A minibinder against a Sphingobacterium putative glycolipid-binding protein

The surface that this binder covers is made mostly of β-strands, with aromatic and aliphatic side chains lying among polar ones and loops at the margins. It belongs to a putative glycolipid-binding domain-containing protein from Sphingobacterium, and the sequence here may be a single domain of it. The binder is a 67-residue miniprotein with three helices. All structures and binding effects described are computed predictions, not experimental observations.

Target sequence: MKSVMWKGLYYDSLEYLNSEIRNEARFVEANTIGFCNGQFWYLNYEVVMGIDWVVKSFHIVIELNGERSMITGQNINGVWSINDQEASGFKGFKFIDISLTPFTNTLVINNLFLAGRMEQEVEVIYIDILEREVSAAKQRYIQQSSDRFLFQHLENNFEALILVDEDGFVLDYPGYFKRVGV

Starting binder: NEIDISDEEFPAMLPYLKRILEGVKQQDPPDDELVELLEKLVSSKKKSEFIENFPQVISAIQEMLKQ

Each trial makes replacements in the binder and is compared with the parent sequence, meaning the best design so far.

Trial 1. E2K with D4E is predicted to be harmless, bringing no clear gain. Both positions lie in the binder's N-terminal loop. Residue 2 has no lasting contact with the target as either Glu or Lys. Asp4 only grazes target Gly181 and Val182, while Glu4 forms a backbone-to-backbone hydrogen bond with Val182, which needs no particular side chain. The parent sequence is kept.

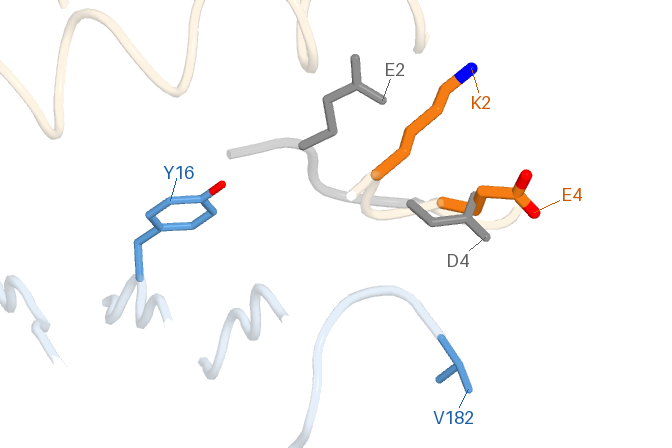
D4E and E2K near target Tyr16 and Val182, with old side chains in gray, new ones in orange and target residues in blue. Each close-up shows one of several predicted models, with close polar atoms joined by dashes; some don't hold up in repeat predictions, and the text doesn't count them.

Trial 2. D4K and E9D together leave predicted binding essentially unchanged. Binder Lys4 brushes target Gly181 and Val182 as lightly as Asp4 does, which may be why reversing the charge matters little. In helix 1, the shorter Asp9 preserves the hydrogen bond from Glu9 to the backbone of target Gly181. Neither replacement is carried forward.

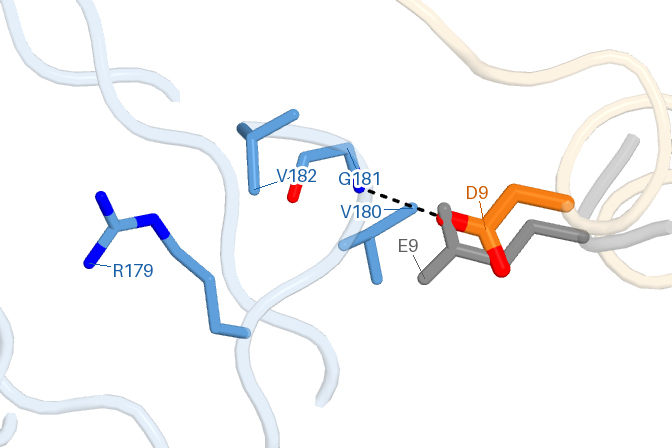
E9D beside target Arg179, Val180, Gly181 and Val182.

Trial 3. The pair N1Y and M64I is predicted to be very harmful. In the parent sequence, the backbone of Asn1 hydrogen-bonds to target Tyr16, while Met64 in helix 3 rests against target Tyr42 and bonds through its backbone to Arg68. The variant cannot be placed reliably on the target. A bulky terminal ring or a β-branched residue in the helix could be responsible, and both are dropped.

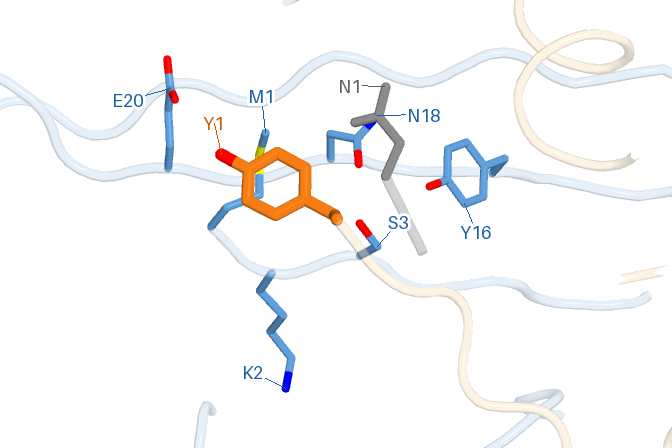
N1Y laid onto the earlier design's pose, near target Met1, Lys2, Ser3 and Tyr16.

Trial 4. F54V with M64F, both in helix 3, is predicted to weaken binding greatly. The binder adopts a different pose. Residue 54 leaves target Met5, Leu14 and Tyr16 for Phe40, and residue 64 leaves Tyr42 and Arg68 for Lys7, Leu14 and Val180. Valine may be too small to cover the patch under the Phe54 ring, although the added bulk at 64 may also contribute. The parent sequence stands.

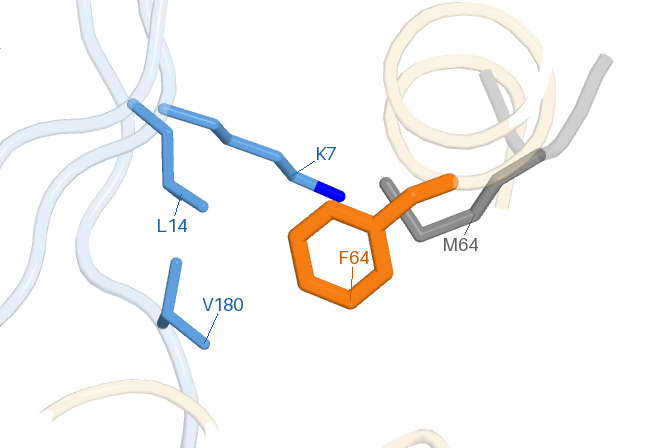
M64F with target Lys7, Leu14 and Val180, the old binder laid onto the new pose.

Trial 5. Combining E9D with L65I is predicted to be strongly harmful. No dependable complex emerges. In the parent sequence, Leu65 near the end of helix 3 nestles among target Tyr42, Leu43, Asn44, Val61 and Arg68. Since E9D is tolerated in trial 2, suspicion falls on Ile65, which has the volume of leucine but branches closer to the backbone. The pair is discarded.

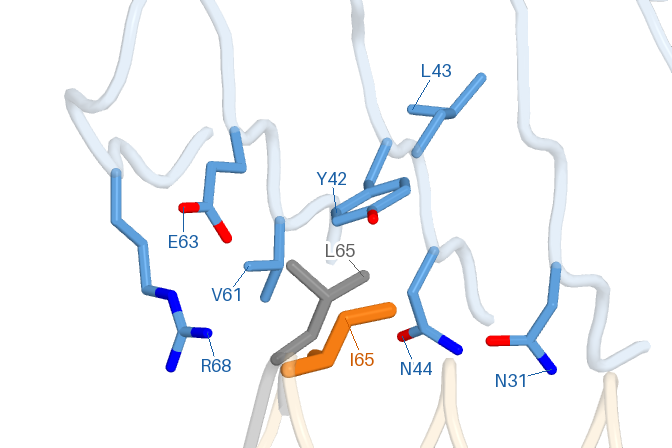
L65I among target Tyr42, Leu43, Asn44, Val61 and Arg68.

Trial 6. E9K and Y16V, both in helix 1, are predicted to weaken binding sharply. Binder Tyr16 lies against target Lys7, Asp12 and Ser13 and hydrogen-bonds to the backbone of Gly8 and Ser13. Val16, with neither ring nor hydroxyl, keeps only the packing against Asp12 and Ser13. Binder Lys9 loses the hydrogen bond to target Gly181. The pose shifts, and binder Ile3, Ile5 and Gln27 lose contacts too, suggesting that one or both original residues help hold the binder in register. Both are retained.

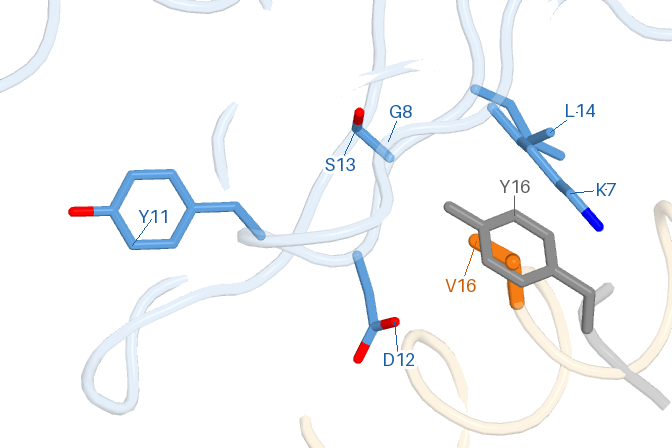
Y16V facing target Lys7, Gly8, Asp12 and Ser13.

Trial 7. For Q27I with L65W, the predicted effect is very harmful. Binder Gln27, in the loop after helix 1, normally leans on target Phe40, and Leu65 occupies the site by target Tyr42 and Val61. Tryptophan may be too large for that site, but with no trustworthy model of the variant complex, its effect cannot be separated from that of Ile27. The parent sequence is unchanged.

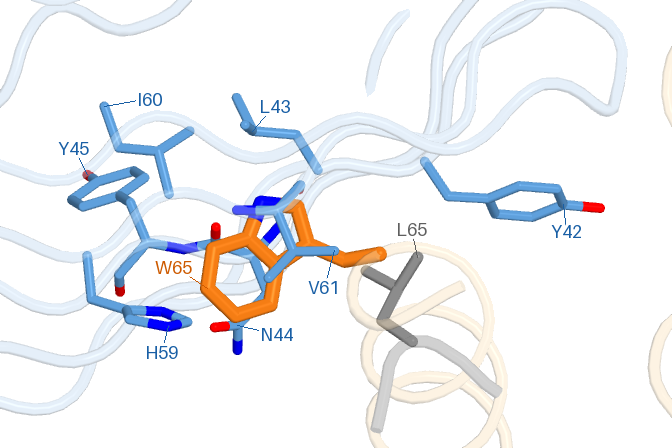
L65W laid onto the earlier design's pose, with target Tyr42, Leu43, Asn44 and Val61.

Trial 8. V24A with Q62K is predicted to strengthen binding. In helix 1, the smaller Ala24 still touches target Phe40. In helix 3, Lys62 turns the hydrogen bond between Gln62 and target Glu29 into a salt bridge and stays against Asn31. Binder Met13, Arg19 and Ile20 gain packing with target Leu14, Asp12 and Gly34 respectively, while binder Tyr16 loses its bond to Gly8. Charge pairing is a plausible reason for the gain, though the alanine may also let helix 1 settle better. This variant becomes the parent sequence.

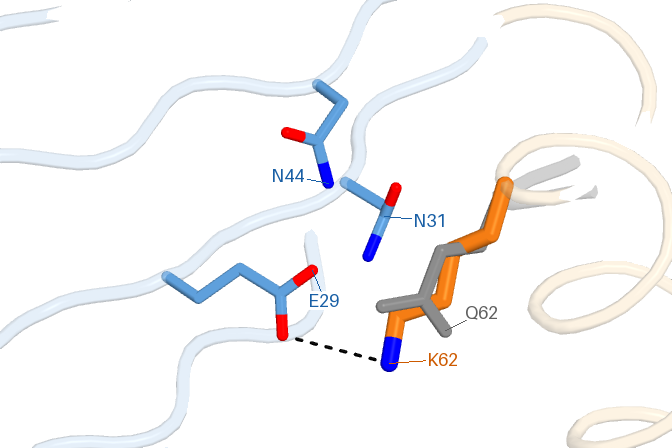
Q62K with target Glu29, Asn31 and Asn44.

Trial 9. Q26F and Q27M together are predicted to weaken binding severely. Binder Gln26, at the end of helix 1, only skims target Phe35, whereas Gln27 lies on Phe40 and, in the current parent sequence, hydrogen-bonds to target Asn65. Methionine lacks the amide for that bond, and Phe26 might crowd the edge of the interface. These are inferences, as the variant has no well-defined placement. It is set aside.

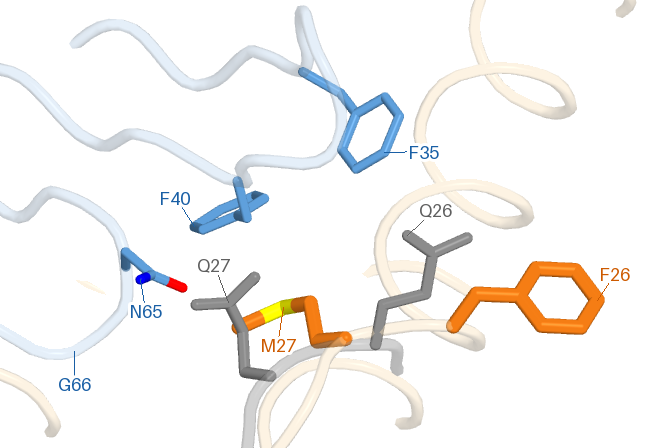
Q27M and Q26F near target Phe35, Phe40, Asn65 and Gly66.

Trial 10. L34I paired with L65I is predicted to be highly harmful. Binder Leu34, in helix 2, meets target Phe40 and Tyr42, and Leu65 also contacts Tyr42. The variant's position on the target is uncertain. Two β-branched side chains may fit poorly around this ring, and isoleucine also favors a helix less than leucine does. Both leucines stay.

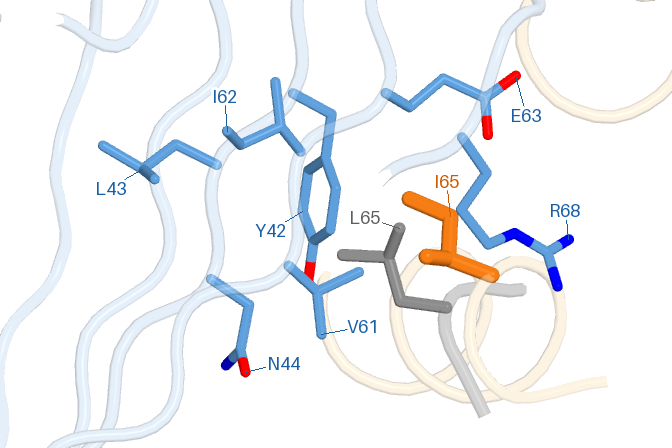
L65I next to target Tyr42, Leu43, Asn44, Val61 and Arg68.

Trial 11. A large loss of binding is predicted for I3M with D4A. In the N-terminal loop of the parent sequence, Ile3 sits against target Tyr16 and Asp4 hardly reaches Gly181. Position 4 accepts Glu and Lys in earlier trials, which points tentatively to Met3 or to the loss of a polar residue at 4. The variant yields no reliable complex, and these sparse contacts do not explain so large an effect. It is not kept.

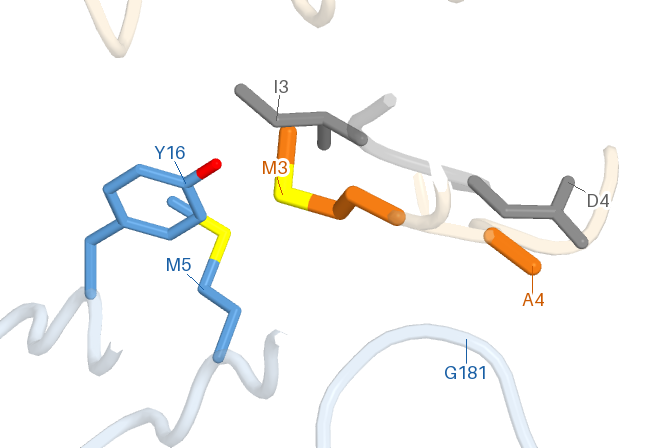
I3M and D4A with target Met5, Tyr16 and Gly181.

Trial 12. Q27M combined with L65I is predicted to be very harmful. Met27 gives up the amide that bonds to target Asn65, and Ile65 changes the shape presented to target Tyr42 and Val61. The binder again finds no convincing placement. Each replacement appears in earlier unfavorable pairs, so either could be the cause, and the parent sequence remains.

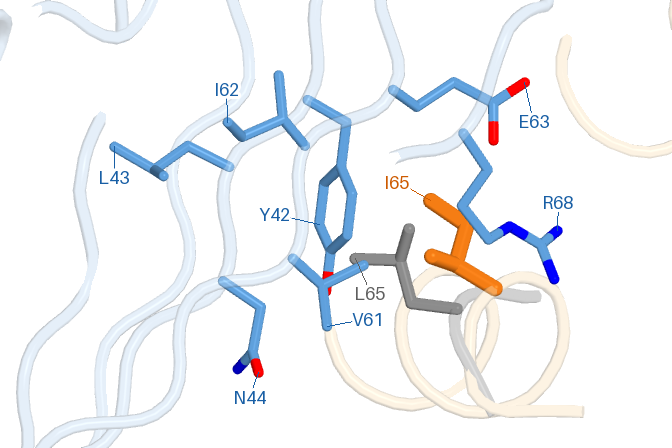
L65I at the site formed by target Tyr42, Leu43, Asn44, Val61 and Arg68.

Trial 13. Q27D with L65I is predicted to weaken binding substantially. Binder Asp27 stays on target Phe40 and exchanges the hydrogen bond to Asn65 for one to the Gly66 backbone, but it brings a negative charge close to target Glu63. Binder Ile65 keeps target Tyr42, Asn44 and Val61 and its backbone bond to Arg68, yet no longer packs against Leu43 or Arg68. Binder Ile20 also leaves target Gly34. Repulsion and a looser fit probably both count, and neither replacement is adopted.

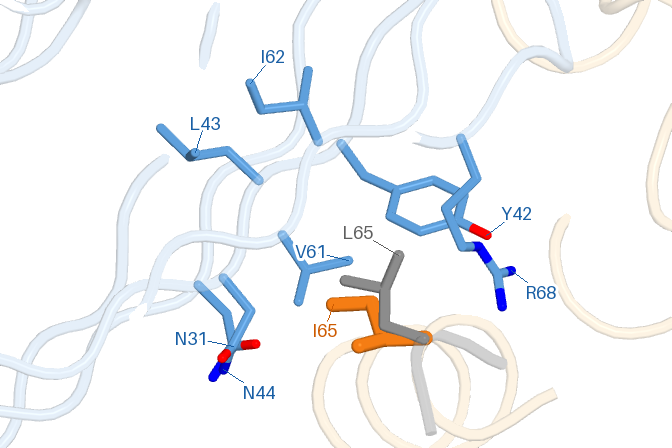
L65I with target Asn31, Tyr42, Leu43, Asn44, Val61 and Arg68.

Trial 14. The replacements L34A and L65G are predicted to be severely harmful. They strip away most of one leucine side chain and all of the other, and no credible complex results. The likely cost is lost hydrophobic cover over target Phe40, Tyr42 and Val61, and glycine may also fray the end of helix 3. The parent sequence is retained.

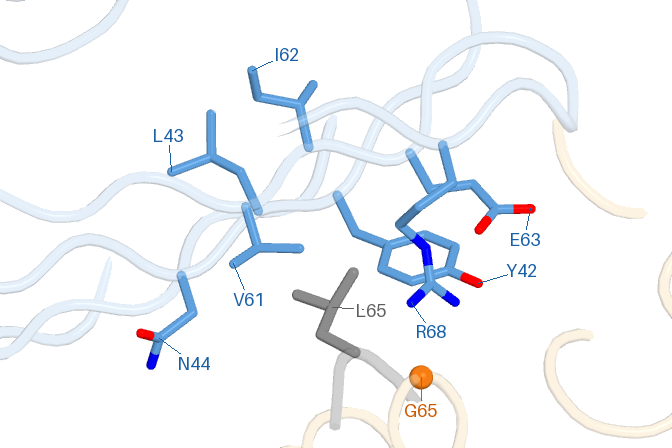
L65G laid onto the earlier design's pose, by target Tyr42, Leu43, Asn44, Val61 and Arg68.

Trial 15. P55I with I58M, both in helix 3, is predicted to strengthen binding greatly. Pro55 has no lasting target contact, whereas Ile55 lies against target Tyr16. The longer, flexible Met58 keeps the contacts of Ile58 with target Tyr16 and Asn31 and extends to Leu14 and Glu15. Binder Ile3 gains target Ser3 and Val4, Lys62 shifts its packing from Asn31 to Glu29, and Ile20 loses Gly34. Fuller coverage of the strand probably helps, as may removing a proline from the helix, but the shares of the two replacements are unknown. Both enter the parent sequence.

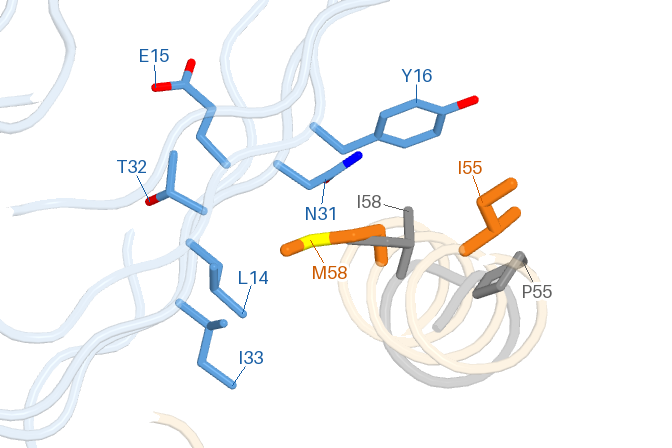
I58M and P55I over target Leu14, Glu15, Tyr16 and Asn31.

Trial 16. I55S together with K62Q is predicted to be harmful. The small, polar Ser55 loses contact with target Tyr16, and binder Met58 slips off Glu15. Gln62 hydrogen-bonds to target Asn31 in place of the salt bridge to Glu29. Binder Lys66 takes over that salt bridge and touches target Asn44, apparently without making up the loss. This is consistent with a benefit from Ile55, Lys62 or both, and they are kept.

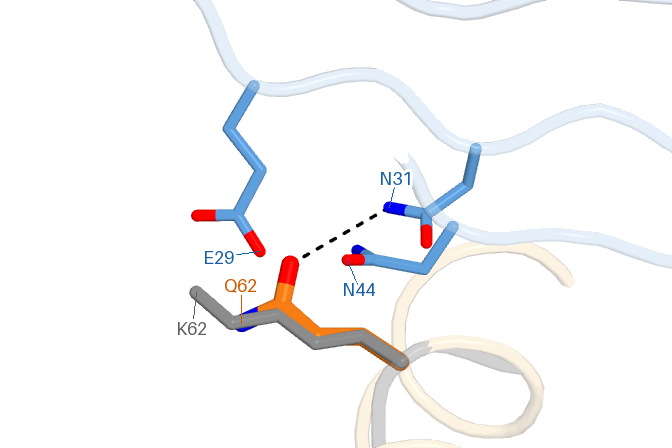
K62Q beside target Glu29, Asn31 and Asn44.

Trial 17. A24V with L65I is predicted to weaken binding. Binder Val24 touches target Phe40 just as Ala24 does. Binder Ile65 keeps most of leucine's neighbors, trades packing on target Arg68 for Glu63, and gains a backbone bond to Arg68. Elsewhere, binder Met13, Gln27 and Leu34 lose their links to target Leu14, Asn65 and Ile33 respectively, while Asp4 gains a backbone bond to Val182. Either replacement may unsettle the fit, so the parent sequence stays.

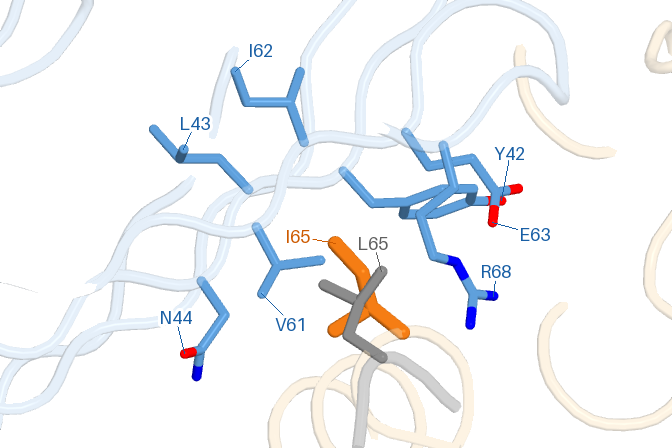
L65I surrounded by target Tyr42, Leu43, Asn44, Val61, Glu63 and Arg68.

The best design is that of trial 15, which carries V24A, P55I, I58M and Q62K. Its interface is modelled with confidence, and it is predicted to bind much better than the starting binder.

Final binder: NEIDISDEEFPAMLPYLKRILEGAKQQDPPDDELVELLEKLVSSKKKSEFIENFIQVMSAIKEMLKQ

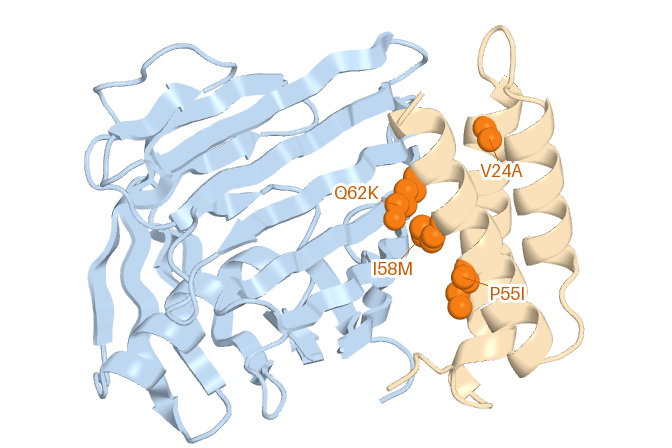
The whole final complex, with the target in pale blue, the binder in pale orange and the side chains that differ from the start as orange spheres.

On this target, the predictions favor close hydrophobic cover of two patches, though paired replacements leave individual contributions uncertain. The patch around target Met5, Leu14 and Tyr16 suits an aromatic ring at binder position 54, an aliphatic side chain at 55 and a long, flexible one at 58, with Ile3 alongside. The patch around target Phe40, Tyr42 and Val61 suits Leu34, Met64 and Leu65, with a small residue sufficient at 24. Every variant that replaces Leu65 fares worse, even with isoleucine.

Around these patches, the predictions favor matched polar groups: binder Tyr16 bonding to the target backbone at Gly8 and Ser13, an acid at 9 by target Gly181, a neutral amide at 27 by target Asn65, and a lysine at 62 opposite target Glu29. Binder positions 2 and 4 tolerate charge reversal. The changes to avoid are shrinking the binder's Tyr16 or Phe54, putting β-branched, very large or very small residues at 65, and bringing a negative charge near target Glu63.